# A nanobody against actinodefensin-associated protein B

The target is actinodefensin-associated protein B from Promicromonosporaceae, or possibly one domain of it. Its binding site combines an exposed strand, a short loop and a neighbouring surface formed by helices.

Target sequence: MALRYRLADQVTSTPTPDGGSVLIDVARDRVYALNPTAAALLCTLVEGPGGPIPDIVERIARQDDTQAATWTEHLRTTLLGGRLIQEAGA

Starting nanobody: QVQLQESGGGLVQAGGSLRLSCAASGSTSRIIRTDWDRQAPGKQRELVATINKYGGTNYADSVKGRFTISRDNAKNTVYLQMNSLKPEDTAVYYCNAEAKINPLVTEFYWGQGTQVTVSS

Predicted structure:
Amino acid sequence: MALRYRLADQVTSTPTPDGGSVLIDVARDRVYALNPTAAALLCTLVEGPGGPIPDIVERIARQDDTQAATWTEHLRTTLLGGRLIQEAGA
Amino acid sequence: QVQLQESGGGLVQAGGSLRLSCAASGSTSRIIRTDWDRQAPGKQRELVATINKYGGTNYADSVKGRFTISRDNAKNTVYLQMNSLKPEDTAVYYCNAEAKINPLVTEFYWGQGTQVTVSS
């Protein structure tokens, strides 16, 4: 399991006003929206262990420790499966 | 994944009717919203009608009372019934869909468009 990730080379990311982001895979002509929680979780995947924890992620973890981890894993597998992120150094 | 195929466009005289179809294939159970948009030459793209997964609909003011969006779940097809057509309705009509991959991620799909031309 990789400790850090990065956006795939063909993928662009644009923040949205609500705190989410839009990912565009320009090679495959596919467009995705990440809600504010997902955008924050993606930041934690890119920063890796020991990075700053966004407020929205900390609030979720305070309410339910396993929820934050579960959502992080769902996001990780979804974005890897879609080839939107890759292991750092890949 | 979802693929969208539009059909039903063409040439019609003012006052006439057309029905556009947007057939969806693939993981269609994930679709939460389907829209019809249109774009006339030299104009900005305009939202025409929306239908959500619960059957809720919304329309642009310019088409209210004349256009009806509907869905046939057995055929995975969304329709736009266009009545009392006016030359101002001339445009390329696009079908778009939003599909929820999971609670965190939504994917967007679109068709290639179908031309509607309303002659006077």
């Amino acid at each position: 399991m990789a400790l850090r990730y990065r956006l795939a080379d063909q993928v662009t990311s644009t923040p949205t006003p609500d705190g989410g982001s839009v990912l565009i895979d320009v090679a495959r002509d596919r467009v995705y929206a990440l809600n504010p929680t997902a955008a924050a979780l993606l930041c934690t995947l890119v920063e890796g262990p020991g990075g700053p924890i966004p407020d929205i992620v900390e609030r979720i973890a305070r309410q339910d420790d396993t929820q934050a981890a579960t959502w992080t894993e769902h996001l990780r597998t979804t974005l890897l499966g879609g080839r939107l992120i890759q292991e750092a150094g890949a | 994944q979802v693929q969208l195929q539009e059909s039903g466009g063409g040439l019609v005289q003012a006052g006439g009717s057309l029905r556009l179809s947007c057939a969806a294939s693939g993981s269609t159970s994930r679709i939460i919203r389907t829209d019809w948009d249109r774009q006339a030459p030299g104009k900005q793209r305009e939202l025409v009608a929306t239908i959500n997964k619960y059957g809720g609909t919304n329309y642009a003011d310019s088409v209210k009372g004349r256009f009806t969006i509907s869905r046939d779940n057995a055929k995975n097809t969304v329709y736009l019934q266009m009545n009392s057509l006016k030359p101002e309705d001339t445009a390329v009509y696009y079908c778009n869909a939003e599909a929820k991959i999971n609670p965190l991620v939504t994917e967007f799909y679109w068709g290639q468009g179908t031309q509607v031309t309303v002659s006077s």

Numbering is sequential along each chain. Residues named here from 98 upward are the binder's, and those with lower numbers are the target's. All structures, and all judgements of stronger, weaker or equal binding, are computed rather than measured.

The binder's third complementarity-determining region (CDR3) runs alongside the target's strand, with Leu104, Thr106 and Phe108 making backbone-to-backbone hydrogen bonds to Asn35, Ala33 and Val31, respectively. Each variant is built on and compared with the reference, the best design so far, which is initially the starting nanobody.

1. The interaction made by the variant with isoleucine in place of Leu104 and valine in place of Thr106 is predicted to lose much strength against the reference. Leu104 normally rests against the target's Thr37, Ala38 and Trp71, and the variant has no reliable placement. Branching nearer the backbone may fit poorly there, but the two edits cannot be separated.

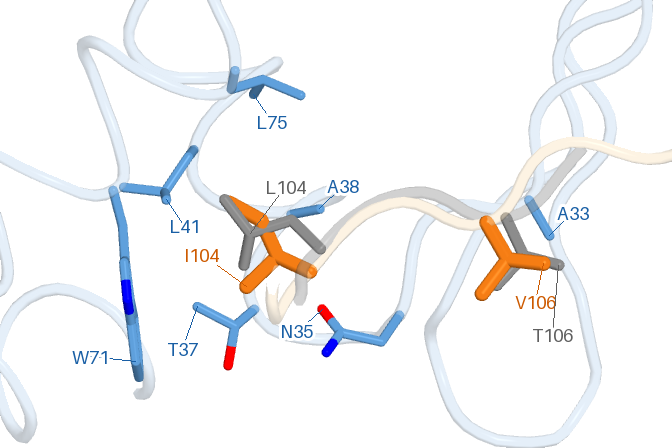
Isoleucine in place of Leu104 and valine in place of Thr106 near Ala33, Asn35 and Trp71, with old side chains gray, new ones orange and target residues blue. Each close-up shows one of several predicted models, with close polar atoms joined by dashes; some don't hold up in repeat predictions, and the text doesn't count them.

2. With valine in place of Leu104 and threonine in place of Phe108, the binder's predicted hold loosens sharply. Phe108 lies across Val31, Tyr32 and Ala33 in the reference. Both edits remove nonpolar surface, which may be why no dependable complex emerges.

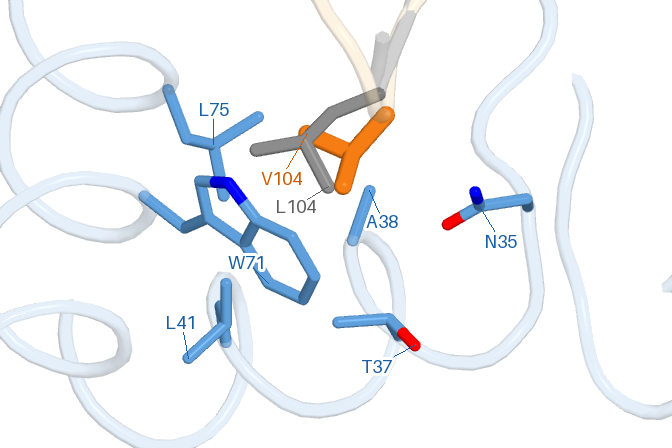
Valine in place of Leu104, near target Thr37, Ala38 and Trp71.

3. For valine in place of Ile101 and phenylalanine in place of Leu104, modelling gives greatly impaired binding. The binding geometry becomes uncertain. Since Ile101 only grazes Thr78, an ill-fitting ring at 104 is the likelier cause.

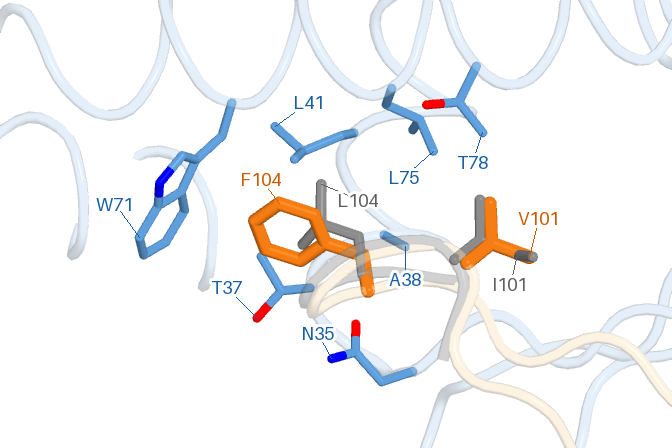
Valine in place of Ile101 and phenylalanine in place of Leu104, with target Trp71 and Thr78.

4. The binder with alanine in place of Val105 and tyrosine in place of Thr106 is expected to bind far less avidly than the reference. Val105 bridges strand and helix, touching Tyr32, Leu34 and Thr78. Alanine may leave a gap, although the variant cannot be placed securely and tyrosine may also contribute.

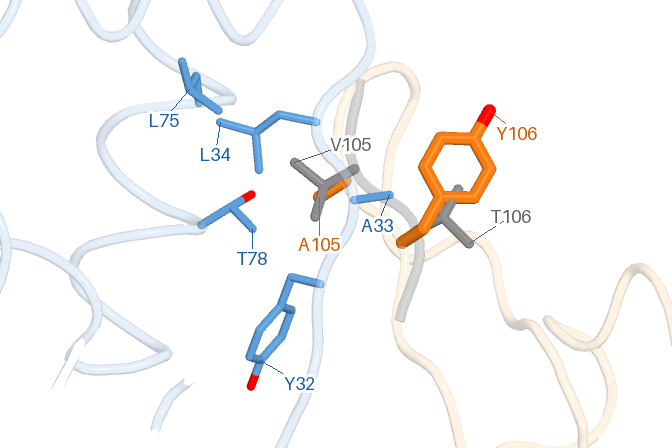
Alanine in place of Val105 and tyrosine in place of Thr106, laid onto the reference pose beside target Tyr32, Ala33 and Leu34.

5. The variant with glutamate in place of Tyr109 loses much predicted binding strength. Tyrosine only brushes Arg30, whereas glutamate forms a salt bridge with it, and Ile101 gains contact with Tyr32. These apparent gains do not explain the loss.

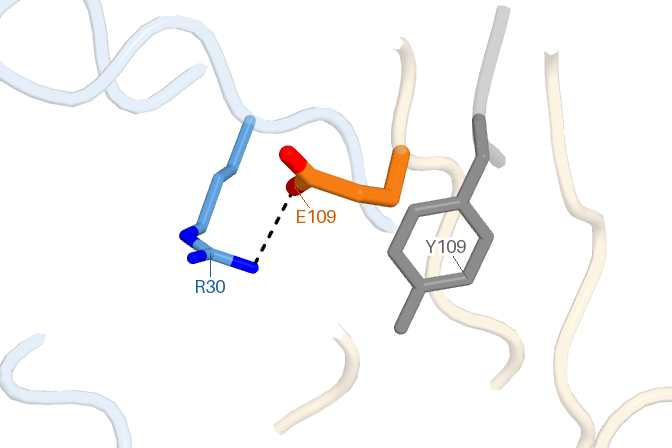
Glutamate in place of Tyr109, beside target Arg30.

6. With tryptophan in place of Val105, the modelled hold loosens greatly. No well-defined complex results, suggesting that the space among Tyr32, Leu34 and Thr78 is too small for an indole ring.

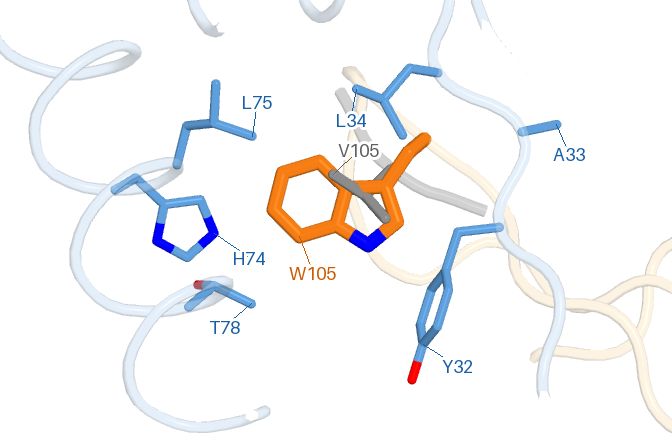
Tryptophan in place of Val105, among target Tyr32, Leu34 and Thr78.

7. Modelling of arginine in place of Tyr109 indicates impaired binding. The arginine lies against Arg30, and Ile101 again meets Tyr32. Charge repulsion is possible, but glutamate also fares badly here, so loss of the tyrosine itself may matter more.

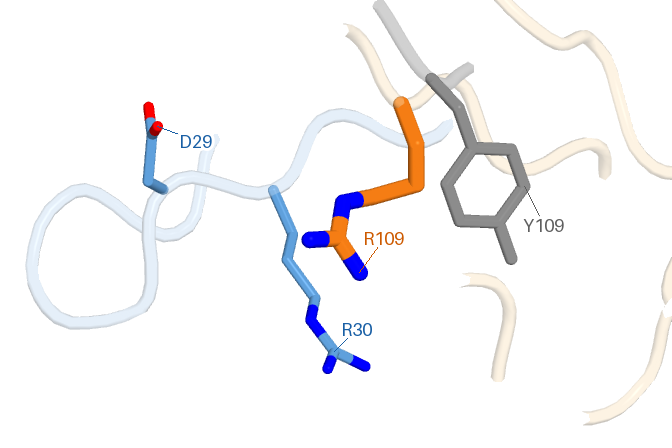
Arginine in place of Tyr109, near target Asp29 and Arg30.

8. The binder with proline in place of Leu104 and leucine in place of Phe108 is expected to bind far less avidly. Its position on the target is unresolved. Proline lacks an amide hydrogen and restricts the backbone, which could disturb pairing with Asn35, while leucine offers the strand less surface than phenylalanine.

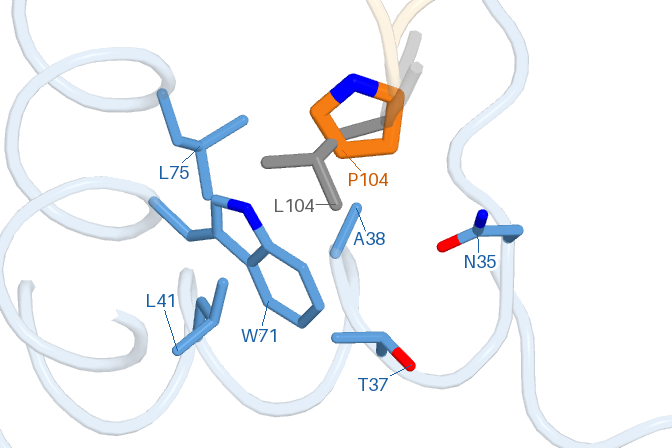
Proline in place of Leu104, near target Asn35 and Trp71.

9. The interaction made by the variant with arginine in place of Glu107 gains predicted strength over the reference. A salt bridge to Arg30 gives way to direct packing against it, contact with Tyr32 persists, and Ile101 also reaches Tyr32. Arginine's long chain and flat guanidinium group may pack well enough to offset the like charges. This variant becomes the reference.

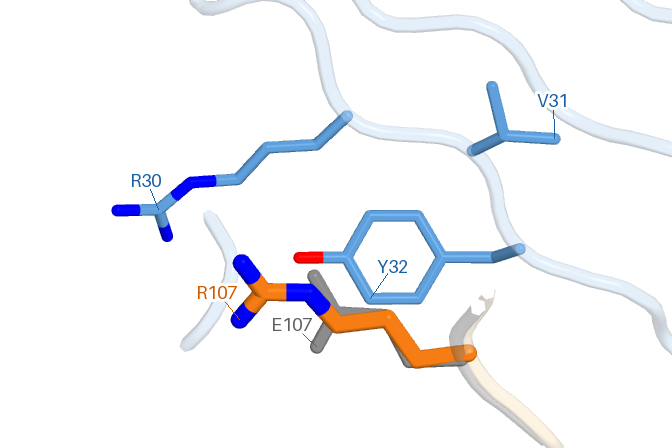
Arginine in place of Glu107, beside target Arg30, Val31 and Tyr32.

10. With glutamine in place of Glu98, the computed hold loosens. A marginal contact with Ala33 disappears, and the framework residue Trp110 loses contact with Asp29. Glu98 may help indirectly, by positioning the base of CDR3.

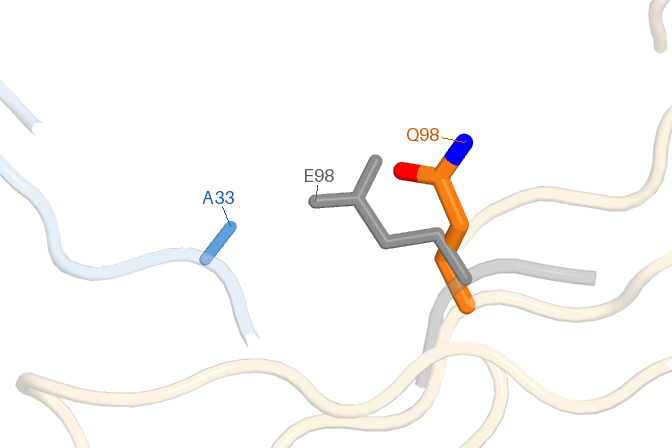
Glutamine in place of Glu98, near target Ala33.

11. For aspartate in place of Asn102 and arginine in place of Thr106, the prediction is severely impaired binding. Aspartate keeps the hydrogen bond to Thr78 and adds packing there, and arginine keeps the backbone pairing with Ala33. However, Pro103 loses its backbone hydrogen bond to Asn35, hinting that one or both edits shift the loop.

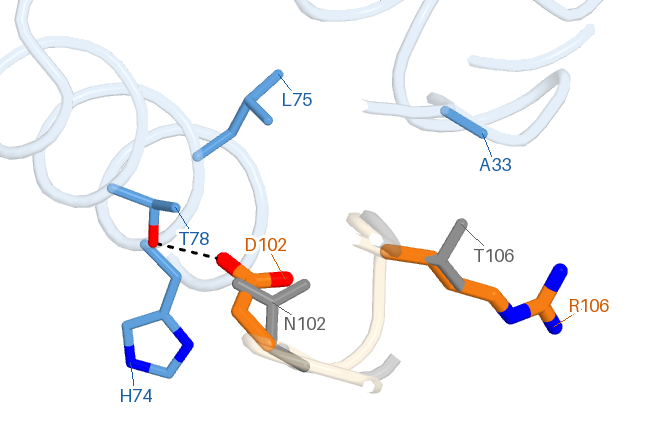
Aspartate in place of Asn102 and arginine in place of Thr106, with target Ala33 and Thr78.

12. The binder with tyrosine in place of Leu104 and glutamine in place of Arg107 is expected to bind much less avidly. No trustworthy arrangement emerges. Tyrosine may crowd the leucine's site, while glutamine may forfeit arginine's packing against Arg30.

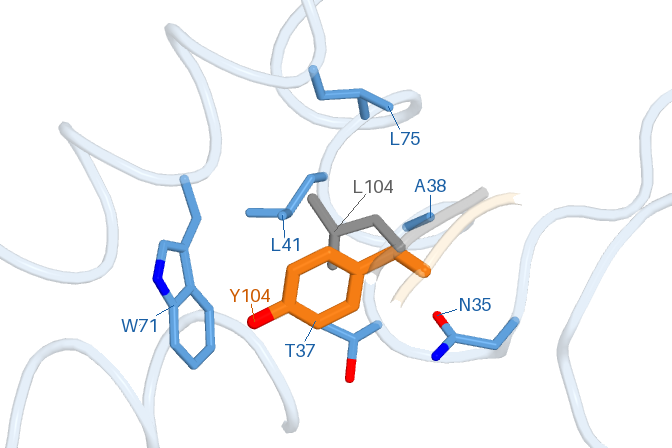
Tyrosine in place of Leu104, near target Ala38, Leu41 and Trp71.

13. The variant with leucine in place of Lys100 and aspartate in place of Pro103 gains predicted binding strength. Neither residue at 100 makes lasting contact with the target, and aspartate retains proline's backbone hydrogen bond to Asn35. These contacts do not explain the gain, and neither edit can be credited alone. Both join Arg107 in the new reference.

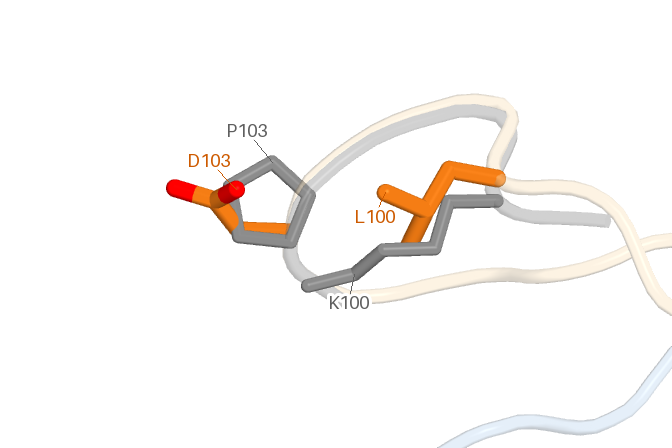
Leucine in place of Lys100 and aspartate in place of Pro103, with no target residue close enough to draw.

14. With serine in place of Leu104 and histidine in place of Arg107, the predicted hold loosens sharply. In the current reference, Leu104 reaches Leu75 as well as Thr37, Ala38 and Trp71. The variant finds no convincing placement, plausibly because small, polar serine cannot cover this surface, though histidine may share responsibility.

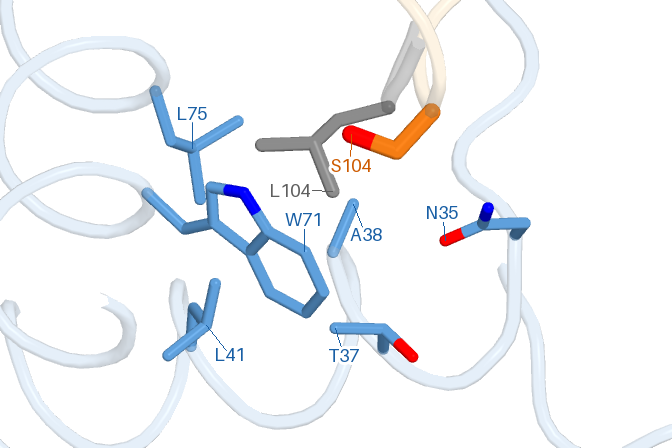
Serine in place of Leu104, near target Trp71 and Leu75.

15. Modelling of serine in place of Leu104 and methionine in place of Phe108 gives greatly impaired binding. Both backbone pairings survive, but serine loses all of leucine's packing and methionine touches only Val31. Ile101 also leaves Tyr32, and Asp103 loses its bond to Asn35. Backbone pairing appears insufficient without side chains that fill the adjoining surfaces.

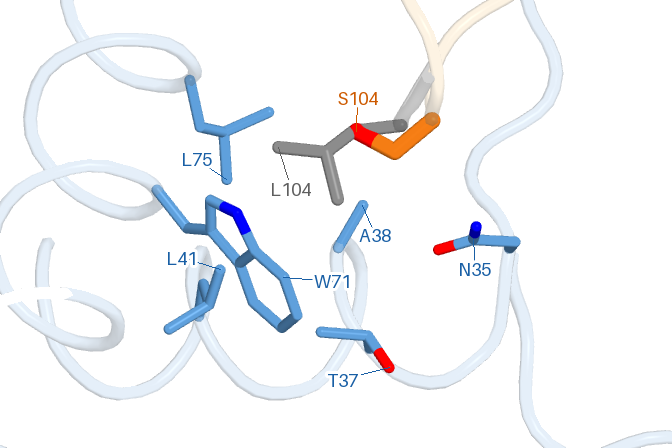
Serine in place of Leu104, with target Asn35, Thr37, Ala38 and Trp71.

16. The binder with phenylalanine in place of Thr106 and glycine in place of Arg107 is expected to bind far less avidly. The complex is poorly defined. Glycine removes the side chain that meets Arg30 and Tyr32 and may slacken the paired segment, while bulk at 106 could carry its own cost.

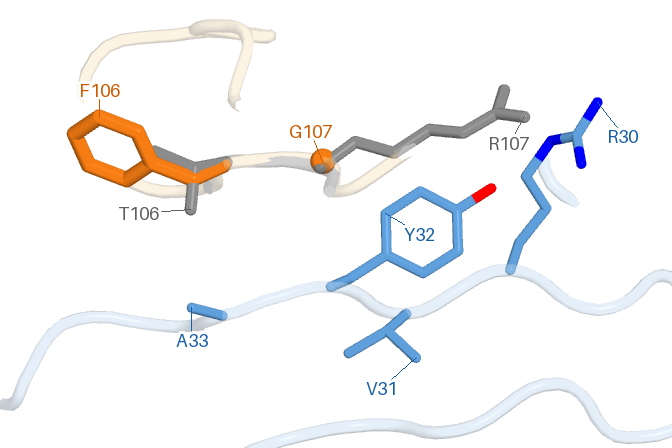
Phenylalanine in place of Thr106 and glycine in place of Arg107, along target Arg30 to Ala33.

17. The interaction made by the variant with arginine in place of Asn102 and methionine in place of Leu104 loses predicted strength. Arginine hydrogen-bonds to His74 and Thr77 instead of Thr78. Methionine keeps most of leucine's contacts, adding packing against Asn35 and Leu41 but missing Leu75. Meanwhile Ile101 and Val105 leave Tyr32 and Asp103 loses its bond to Asn35, so the new contacts seem to come at their neighbours' expense.

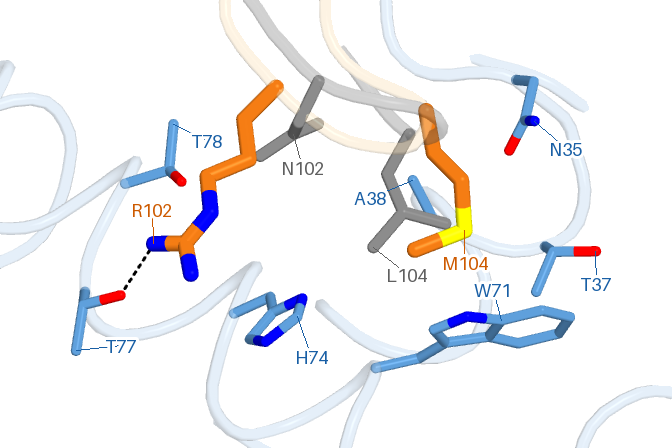
Arginine in place of Asn102 and methionine in place of Leu104, with target Trp71, His74, Thr77 and Thr78.

18. With tyrosine in place of Thr106 as the only edit, the computed hold loosens greatly. Pairing with Ala33 persists, but Asp103 loses its bond to Asn35 and Leu104 leaves Leu75. A large side chain here may displace the loop tip, which would also fit variant 11.

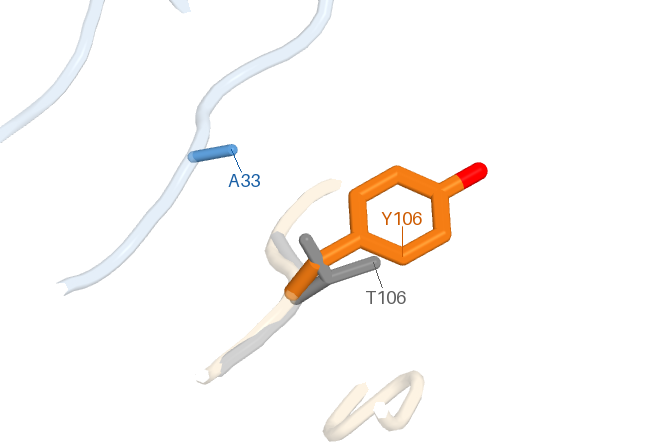
Tyrosine in place of Thr106, beside target Ala33.

19. For serine in place of Thr106, modelling gives essentially unaltered binding. The backbone bond to Ala33 remains, suggesting that threonine's methyl group contributes little. The edit is not carried forward.

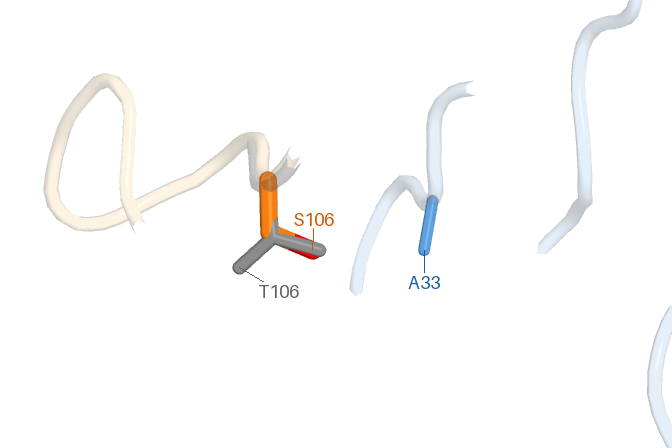
Serine in place of Thr106, beside target Ala33.

The best design overall is variant 13, with leucine in place of Lys100, aspartate in place of Pro103 and arginine in place of Glu107. It is predicted to bind far better than the starting nanobody, and its interface is modelled with confidence.

Final nanobody: QVQLQESGGGLVQAGGSLRLSCAASGSTSRIIRTDWDRQAPGKQRELVATINKYGGTNYADSVKGRFTISRDNAKNTVYLQMNSLKPEDTAVYYCNAEALINDLVTRFYWGQGTQVTVSS

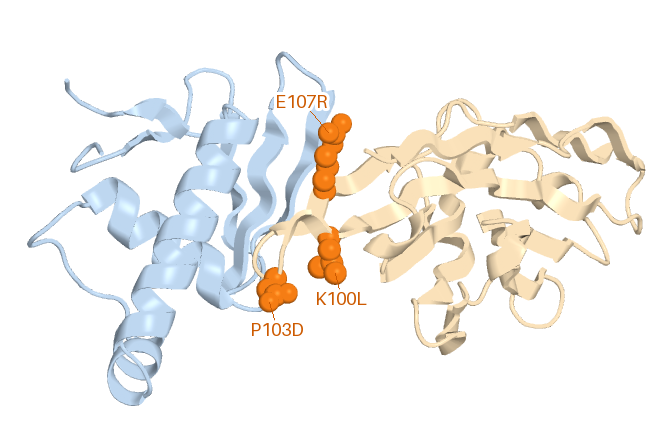
The final complex, with the target pale blue, the binder pale orange and side chains that differ from the start as orange spheres.

Against this target, the predictions favor a CDR3 whose backbone pairs with Asn35, Ala33 and Val31 through binder positions 104, 106 and 108, supported by hydrogen bonds from Asn102 to Thr78 and from the backbone at 103 to Asn35. Closely fitted nonpolar side chains carry the packing: leucine at 104 against the helices, valine at 105 between strand and helix, and phenylalanine at 108 across the strand. Position 106 suits a small residue, threonine or serine, and 107 suits arginine lying against Arg30 and Tyr32. Leu100 and Asp103 are favored as a pair, and Glu98 and Tyr109 are best kept despite their slight contacts.

The predictions disfavor bulk at 105 or 106, and every variant that replaces Leu104 or Phe108, although those replacements always accompany a second edit. They also caution against choosing residues by charge alone, since at both 107 and 109 a side chain that forms a salt bridge with the target's Arg30 fares worse than one that does not.